Researcher: A tryptophan on one strand of the target, a GIY-YIG domain-containing protein from Janibacter, sits among acidic and nonpolar neighbours at the site our nanobody faces.

The target sequence is: MLRVQEFWVYAIEFDADWIAAKGRGTVYVGYTARTPEQRLETHRAGGRTAAAIFKVGRRRRATNLQLRMDLAVSEPNHAGPWVIEKEAMKHERKLANRLKARGYFVEVGLGKPFGATAPKPKRQRADPASSEAPKRTPRSRGTEKGMQAES

The starting nanobody, numbered sequentially along its chain, is: QVQLVESGGGLVQAGGSLRLSCAASGRGASSLPMGWFRQAPGKEREIVGAISSNGDSTYYADSVRGRVTISRDYAQNTVYLQMNSLKPEDTAVYYCAAGWIFLPGYVVKPRYYNYWGQGTQVTVSS

Predicted complex (target, then binder):
């Protein structure tokens, strides 16, 4: 049976003691071609494909990551599944904007910086060019994607 | 982490009633779409019914429609499955599940549920 590639938009609540004005909490919004739980475990491991704020060895490393899919599935549902990567990226942005409007401090994946082969960020980068990082999207907030897309 | 624990299963005479409970814990657990599934010996796990994250919408499988009701108690983070007019064919292990989507075509598929309880046995004798 053929399986269509699915993308999920997710939210992760975390602790960051260097962020003073947290509002209702600090959340990271991203999307993934895997499951949100698998992406969470990647972020918890803190390796090279984790978002910069979750990487081990960083001076300002966020901790205590908890998946908050309840935030993503609220009406309207932004979580998915989406079968078109650009739709997942759009809903990632919409979810991030909604959570900001509701008083969360929001870090967004921004469709990962492109990997080592072609790092061409058109937007302000939060991390150095790596094989993965969040994205969208770029400054027009349009898009960025790797072949295995996720934020 | 969302964790789910079912209770309320047991032995009941045909024509009787049971109420199953699914206690949910973990941050945000009360706001997820939830489903009840069942699995009889030698059969695939099948949907019984589901309820949307805000409780405004429900789905019931044709085999149980009219005999079951799903409800939520947000204060206790508990989802209930009230089953009436039970038949021997309802004998199964009943599972509570939580997922991320409540749409036609998706709510019936176990793969779209990310958290599962360990199940509670319901046995309906003739």
């Amino acid at each position: 049976m053929l399986r269509v590639q699915e993308f999920w938009v997710y939210a992760i609540e975390f602790d960051a003691d260097w962020i003073a004005a947290k509002g209702r909490g600090t959340v990271y919004v991203g999307y993934t071609a895997r499951t949100p739980e698998q992406r969470l475990e990647t972020h918890r491991a803190g390796g090279r494909t984790a978002a910069a704020i979750f990487k081990v060895g960083r001076r300002r490393r966020a901790t205590n990551l908890q998946l908050r899919m309840d935030l993503a599935v609220s009406e309207p549902n932004h979580a998915g599944p989406w079968v078109i990567e650009k739709e997942a990226m759009k809903h990632e942005r919409k979810l991030a904007n909604r959570l900001k409007a509701r008083g969360y401090f929001v870090e967004v994946g921004l469709g990962k910086p492109f990997g080592a082969t072609a790092p061409k960020p058109k937007r302000q980068r939060a991390d150095p060019a790596s094989s993965e990082a969040p994205k969208r999207t770029p400054r027009s907030r349009g898009t960025e994607k790797g072949m295995q897309a996720e934020s | 982490q969302v964790q789910l624990v079912e209770s309320g299963g047991g032995l009941v005479q045909a024509g009787g009633s049971l109420r199953l409970s699914c206690a949910a814990s973990g941050r945000g657990a009360s706001s997820l779409p939830m489903g009840w599934f069942r699995q009889a010996p030698g059969k695939e796990r099948e949907i019984v019914g589901a309820i949307s994250s805000n409780g405004d919408s429900t789905y019931y499988a044709d085999s149980v429609r009219g005999r079951v009701t799903i409800s939520r108690d947000y204060a206790q983070n508990t989802v209930y499955l009230q089953m009436n007019s039970l038949k021997p064919e309802d004998t199964a292990v009943y599972y509570c599940a939580a997922g991320w989507i409540f749409l036609p075509g998706y709510v019936v598929k176990p793969r779209y549920y990310n958290y599962w309880g360990q199940g509670t046995q319901v046995t309906v004798s003739s």

Modeller: All structures and binding effects here are computed predictions, so they may be mistaken.

Researcher: What does Tyr112Phe do in the nanobody's CDR3 loop?

Modeller: The mutant is predicted to bind worse. Tyr112 hydrogen-bonds to target Glu6 and rests against both Glu6 and Trp8. Phenylalanine keeps the ring but lacks the hydroxyl, and no reliable pose emerges, which suggests that the hydrogen bond matters.

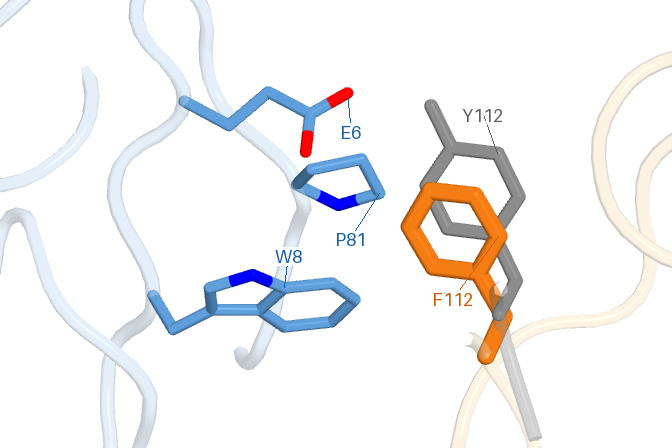
Tyr112Phe near target Glu6, Trp8 and Pro81, with the old side chain gray, the new one orange and target residues blue. In every panel, a dashed line is a polar contact in that particular model; some don't hold up in repeat predictions, and the text doesn't count them.

Researcher: And Tyr112Phe together with Tyr115Leu, also in CDR3?

Modeller: This pair is also predicted to bind worse than the start. Tyr115 only grazes target Glu37 and Leu67, and the mutant's pose is uncertain. Tyr112Phe is unfavourable alone, so the leucine's own effect is unclear.

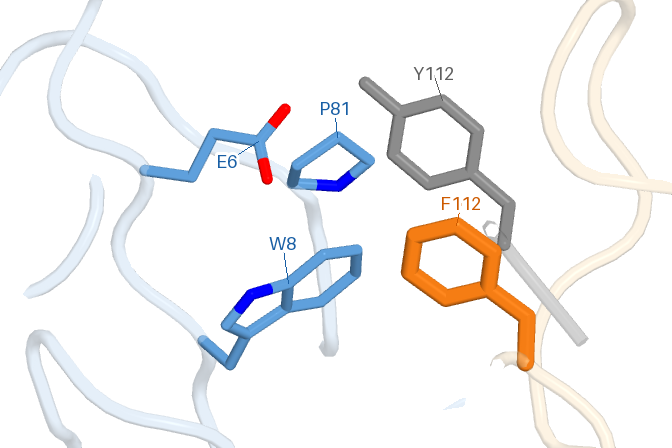
Tyr112Phe with target Glu6, Trp8 and Pro81.

Researcher: What about Ser57Asp in CDR2 with Trp100Tyr in CDR3?

Modeller: The mutant is predicted to bind far better and becomes the current lead. Trp100 lies against target Trp8, Pro36, Glu37, Met69 and Val73, with its backbone hydrogen-bonded to Asn77. Tyrosine keeps all this and adds a hydrogen bond to Glu37, as do the nanobody's Asn114 and Tyr115. A smaller ring with a hydroxyl plausibly suits this nonpolar patch with an acidic edge. Residue 57 has no lasting contact before or after, but the mutations arrive together, so neither can take sole credit.

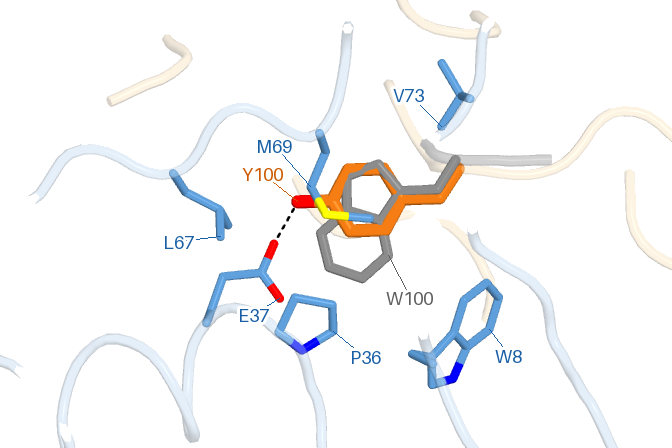
Trp100Tyr among target Trp8, Pro36, Glu37, Leu67, Met69 and Val73.

Researcher: How does Tyr100Arg compare with that lead?

Modeller: Predicted binding is far worse. Arginine could in principle pair with target Glu37, but no dependable pose appears. Its flexible, charged side chain probably replaces the ring poorly against Trp8, Met69 and Val73.

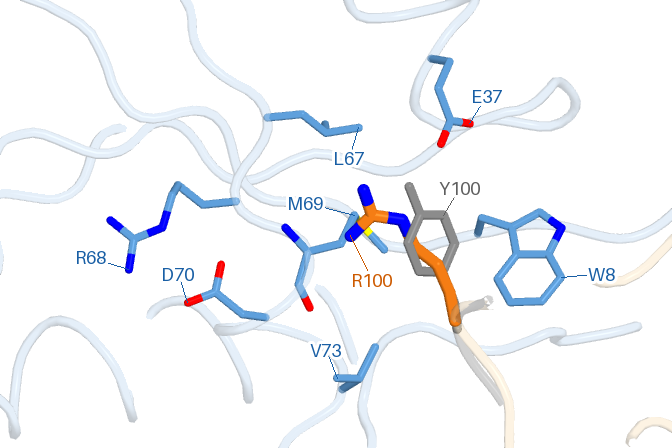
Tyr100Arg laid onto the earlier design's pose, near target Trp8, Glu37, Met69 and Val73.

Researcher: What happens with Tyr106Asn in CDR3?

Modeller: It is predicted to bind worse. Tyr106 leans on Pro81 in a target loop, whereas asparagine makes no persistent contact. Aromatic rings pack well against proline, and a short amide likely cannot provide that surface.

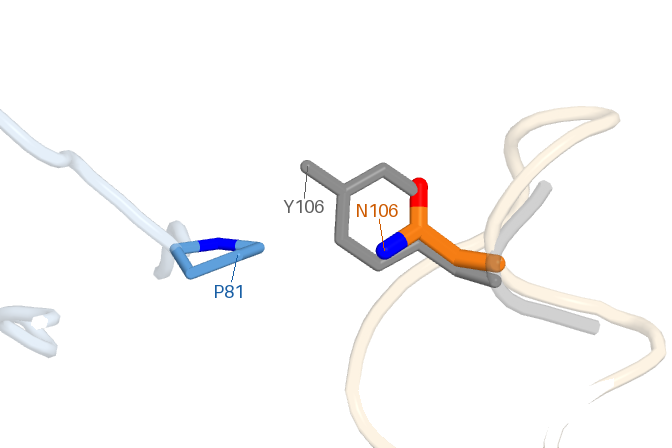
Tyr106Asn beside target Pro81.

Researcher: And Tyr100Val with Tyr106Leu?

Modeller: Together they are predicted to bind far worse, with no trustworthy pose. Both replacements are hydrophobic, but they remove the rings against target Trp8 and Pro81, along with residue 100's hydroxyl. Nonpolar character alone seems insufficient, though the loss cannot be divided between them.

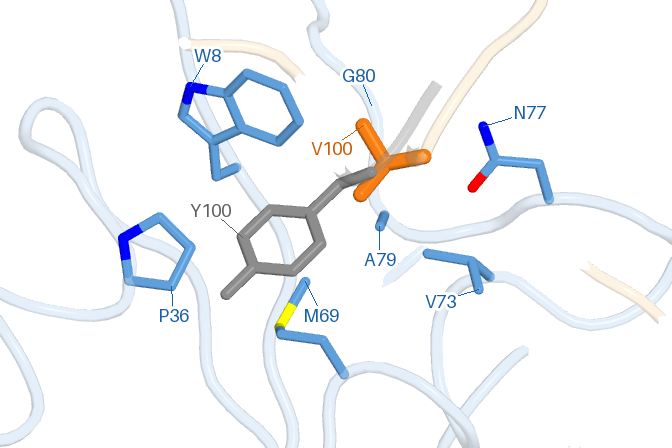
Tyr100Val near target Trp8, Pro36, Met69 and Val73.

Researcher: What about Tyr100Gly?

Modeller: This mutant is predicted to bind far worse than the current lead, and its placement is uncertain. Glycine could still offer a backbone hydrogen bond to target Asn77, but it has no side chain to cover the patch or reach Glu37. It may also loosen CDR3.

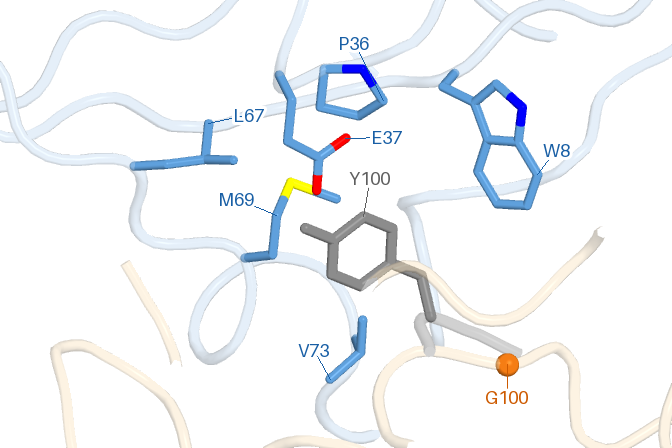
Tyr100Gly laid onto the earlier design's pose, near target Trp8, Pro36, Glu37 and Met69.

Researcher: How does Gly28Leu in CDR1 fare with Tyr115Ile?

Modeller: The prediction is far worse binding, without a settled pose. Gly28 just brushes target Asp70, while Tyr115 in the lead touches and hydrogen-bonds to Glu37. Isoleucine's side chain cannot make that bond, and leucine may crowd or constrain CDR1. Either could be responsible.

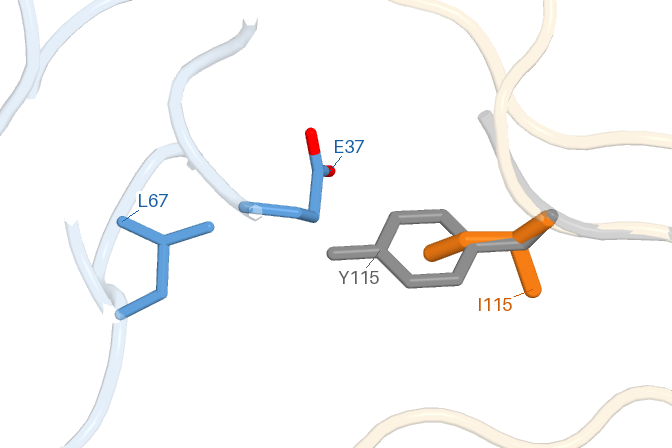
Tyr115Ile laid onto the earlier design's pose, beside target Glu37 and Leu67.

Researcher: What does Ala29Ser do in CDR1?

Modeller: It is predicted to bind better, and it joins the current lead. Neither alanine nor serine keeps a contact with the target, but the nanobody's nearby Arg27 now rests against target Gln66. A small shift in the loop could explain the gain.

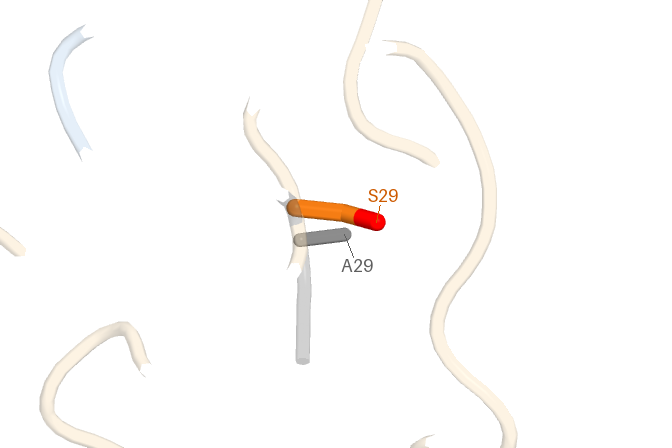
Ala29Ser, with no target residue close enough to be drawn.

Researcher: And Leu103Arg in CDR3?

Modeller: The mutant is predicted to bind better, so this mutation is carried forward too. Residue 103 has no regular contact with the target as either leucine or arginine, and the contacts leave the improvement unexplained.

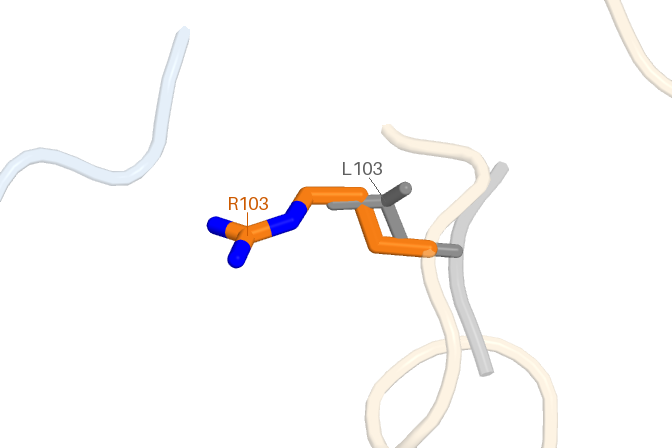
Leu103Arg, with no target residue close enough to be drawn.

Researcher: What follows from Tyr100Gln with Tyr112Asp?

Modeller: Binding is predicted to be far worse, and no convincing pose remains. Both rings that lie against target Trp8 are gone. Glutamine can hydrogen-bond but offers little nonpolar surface, while aspartate puts a negative charge where tyrosine bonded to the negative Glu6. Both may contribute.

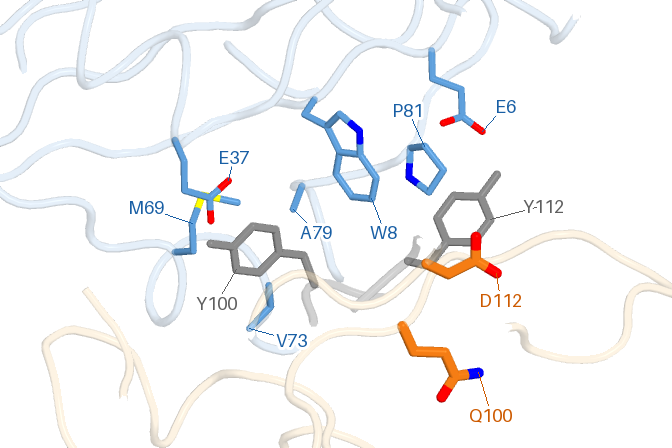
Tyr100Gln and Tyr112Asp laid onto the earlier design's pose, near target Glu6, Trp8, Glu37 and Met69.

Researcher: What about Ser53Tyr in CDR2?

Modeller: Predicted binding is about the same, so the current lead keeps serine. Ser53 skims target Val73 and Ser74, whereas tyrosine lies against Ser74 and Glu75 and hydrogen-bonds to the Glu75 backbone. Extra contact with this polar loop brings no clear benefit, perhaps because it displaces favourably bound water.

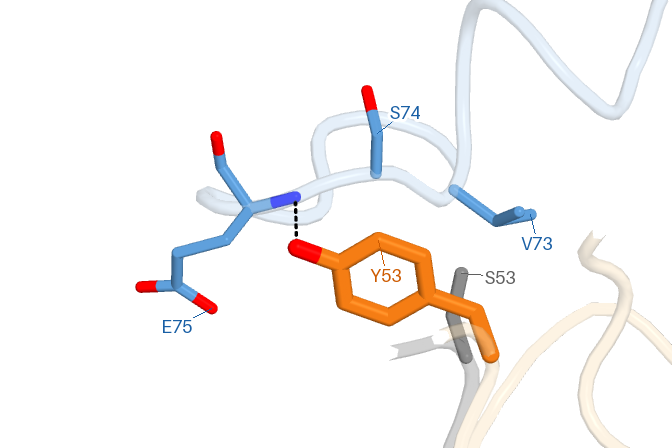
Ser53Tyr beside target Val73, Ser74 and Glu75.

Researcher: How does Tyr112His fare?

Modeller: It is predicted to bind worse. Histidine keeps the hydrogen bond to target Glu6 but loses the packing against Glu6 and Trp8. CDR1's contacts also change: Ser31 meets target Asp70, while Arg27, Leu32 and Pro33 lose their packing on Gln66, Asp70 and Val73, respectively. Taken with the phenylalanine result, this suggests that position 112 needs both tyrosine's ring and its hydroxyl.

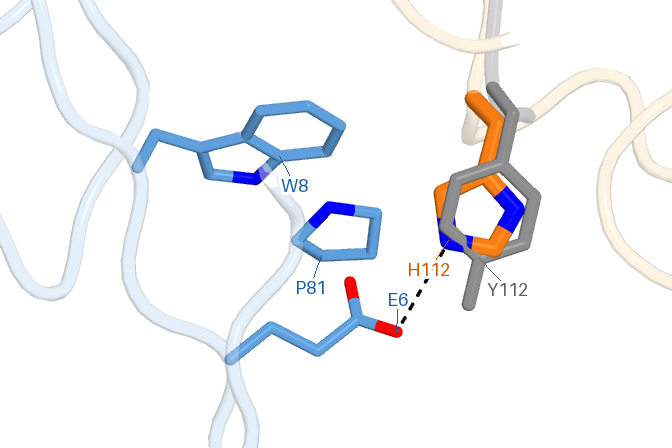
Tyr112His near target Glu6, Trp8 and Pro81.

Researcher: And Tyr112Lys?

Modeller: That mutant is predicted to bind far worse. Lysine forms a salt bridge with target Glu6, but the nanobody's Arg111 loses its own bridge to that residue, and tyrosine's packing on Trp8 disappears. The new charge seems merely to replace an existing partner, at the cost of the ring.

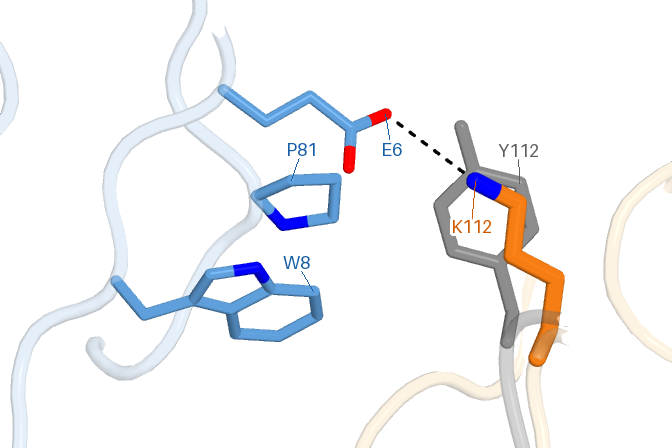
Tyr112Lys near target Glu6, Trp8 and Pro81.

Researcher: What do Leu32Met in CDR1 and Asn114His in CDR3 do together?

Modeller: They are predicted to bind far worse than the current lead. Methionine gives up Leu32's contact with target Asp70. Histidine keeps Asn114's hydrogen bond to Glu37 and presses against Trp8, Thr35 and Glu37, while the nanobody's Tyr112 gains contact with Pro81. However, Arg27 slips off target Gln66, Pro33 off Val73 and Tyr100 off Pro36. The nanobody may be seated differently, though neither mutation can be singled out.

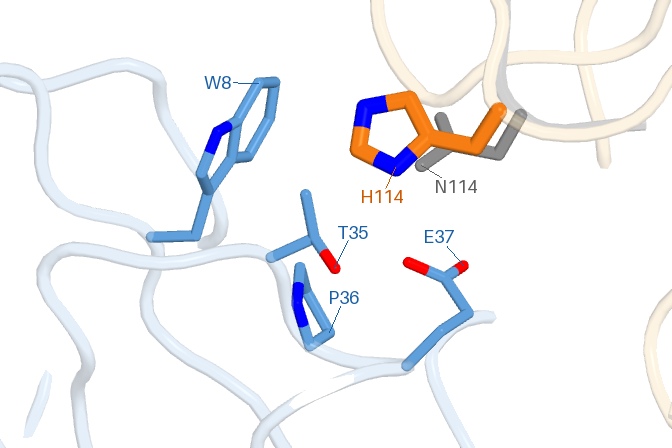
Asn114His among target Trp8, Thr35, Pro36 and Glu37.

Researcher: Which design comes out best overall?

Modeller: The one carrying Ala29Ser, Ser57Asp, Trp100Tyr and Leu103Arg. It is predicted to bind far better than the start, with a confidently modelled interface.

Its sequence is: QVQLVESGGGLVQAGGSLRLSCAASGRGSSSLPMGWFRQAPGKEREIVGAISSNGDDTYYADSVRGRVTISRDYAQNTVYLQMNSLKPEDTAVYYCAAGYIFRPGYVVKPRYYNYWGQGTQVTVSS

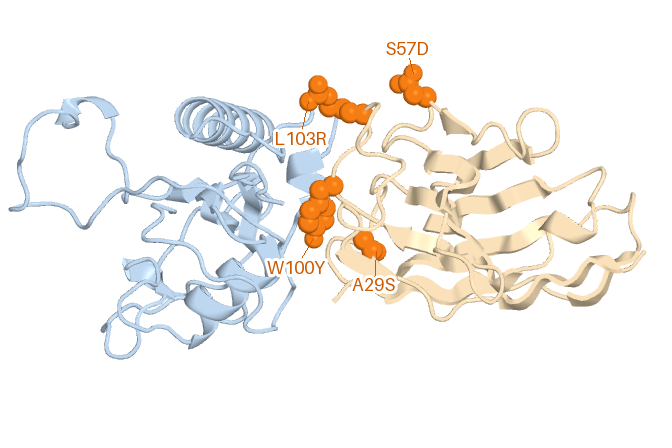
The whole final complex, with the target pale blue, the nanobody pale orange and side chains that differ from the start as orange spheres.

Researcher: So what does this target want from a binder?

Modeller: The predictions favour CDR3 tyrosines that combine packing with hydrogen bonds to the target's glutamates. Tyr100 covers the patch around Trp8, Pro36, Met69 and Val73 and bonds to Glu37, which also accepts bonds from the nanobody's Asn114 and Tyr115. Tyr112 links target Trp8 and Glu6, beside Arg111's salt bridge to Glu6. Tyr106 supplies a ring against target Pro81, and Ile101 touches both Pro81 and Trp8. In CDR1, Arg27 pairs with target Glu13, while Leu32 and Pro33 rest on the helix at Asp70 and Val73.

The predictions argue against removing the ring at 100, giving up either the ring or the hydroxyl at 112, and placing a short polar residue at 106. Positive charges at 100 or 112 are disfavoured despite the nearby glutamates, and new contacts seem worth little when they displace established ones.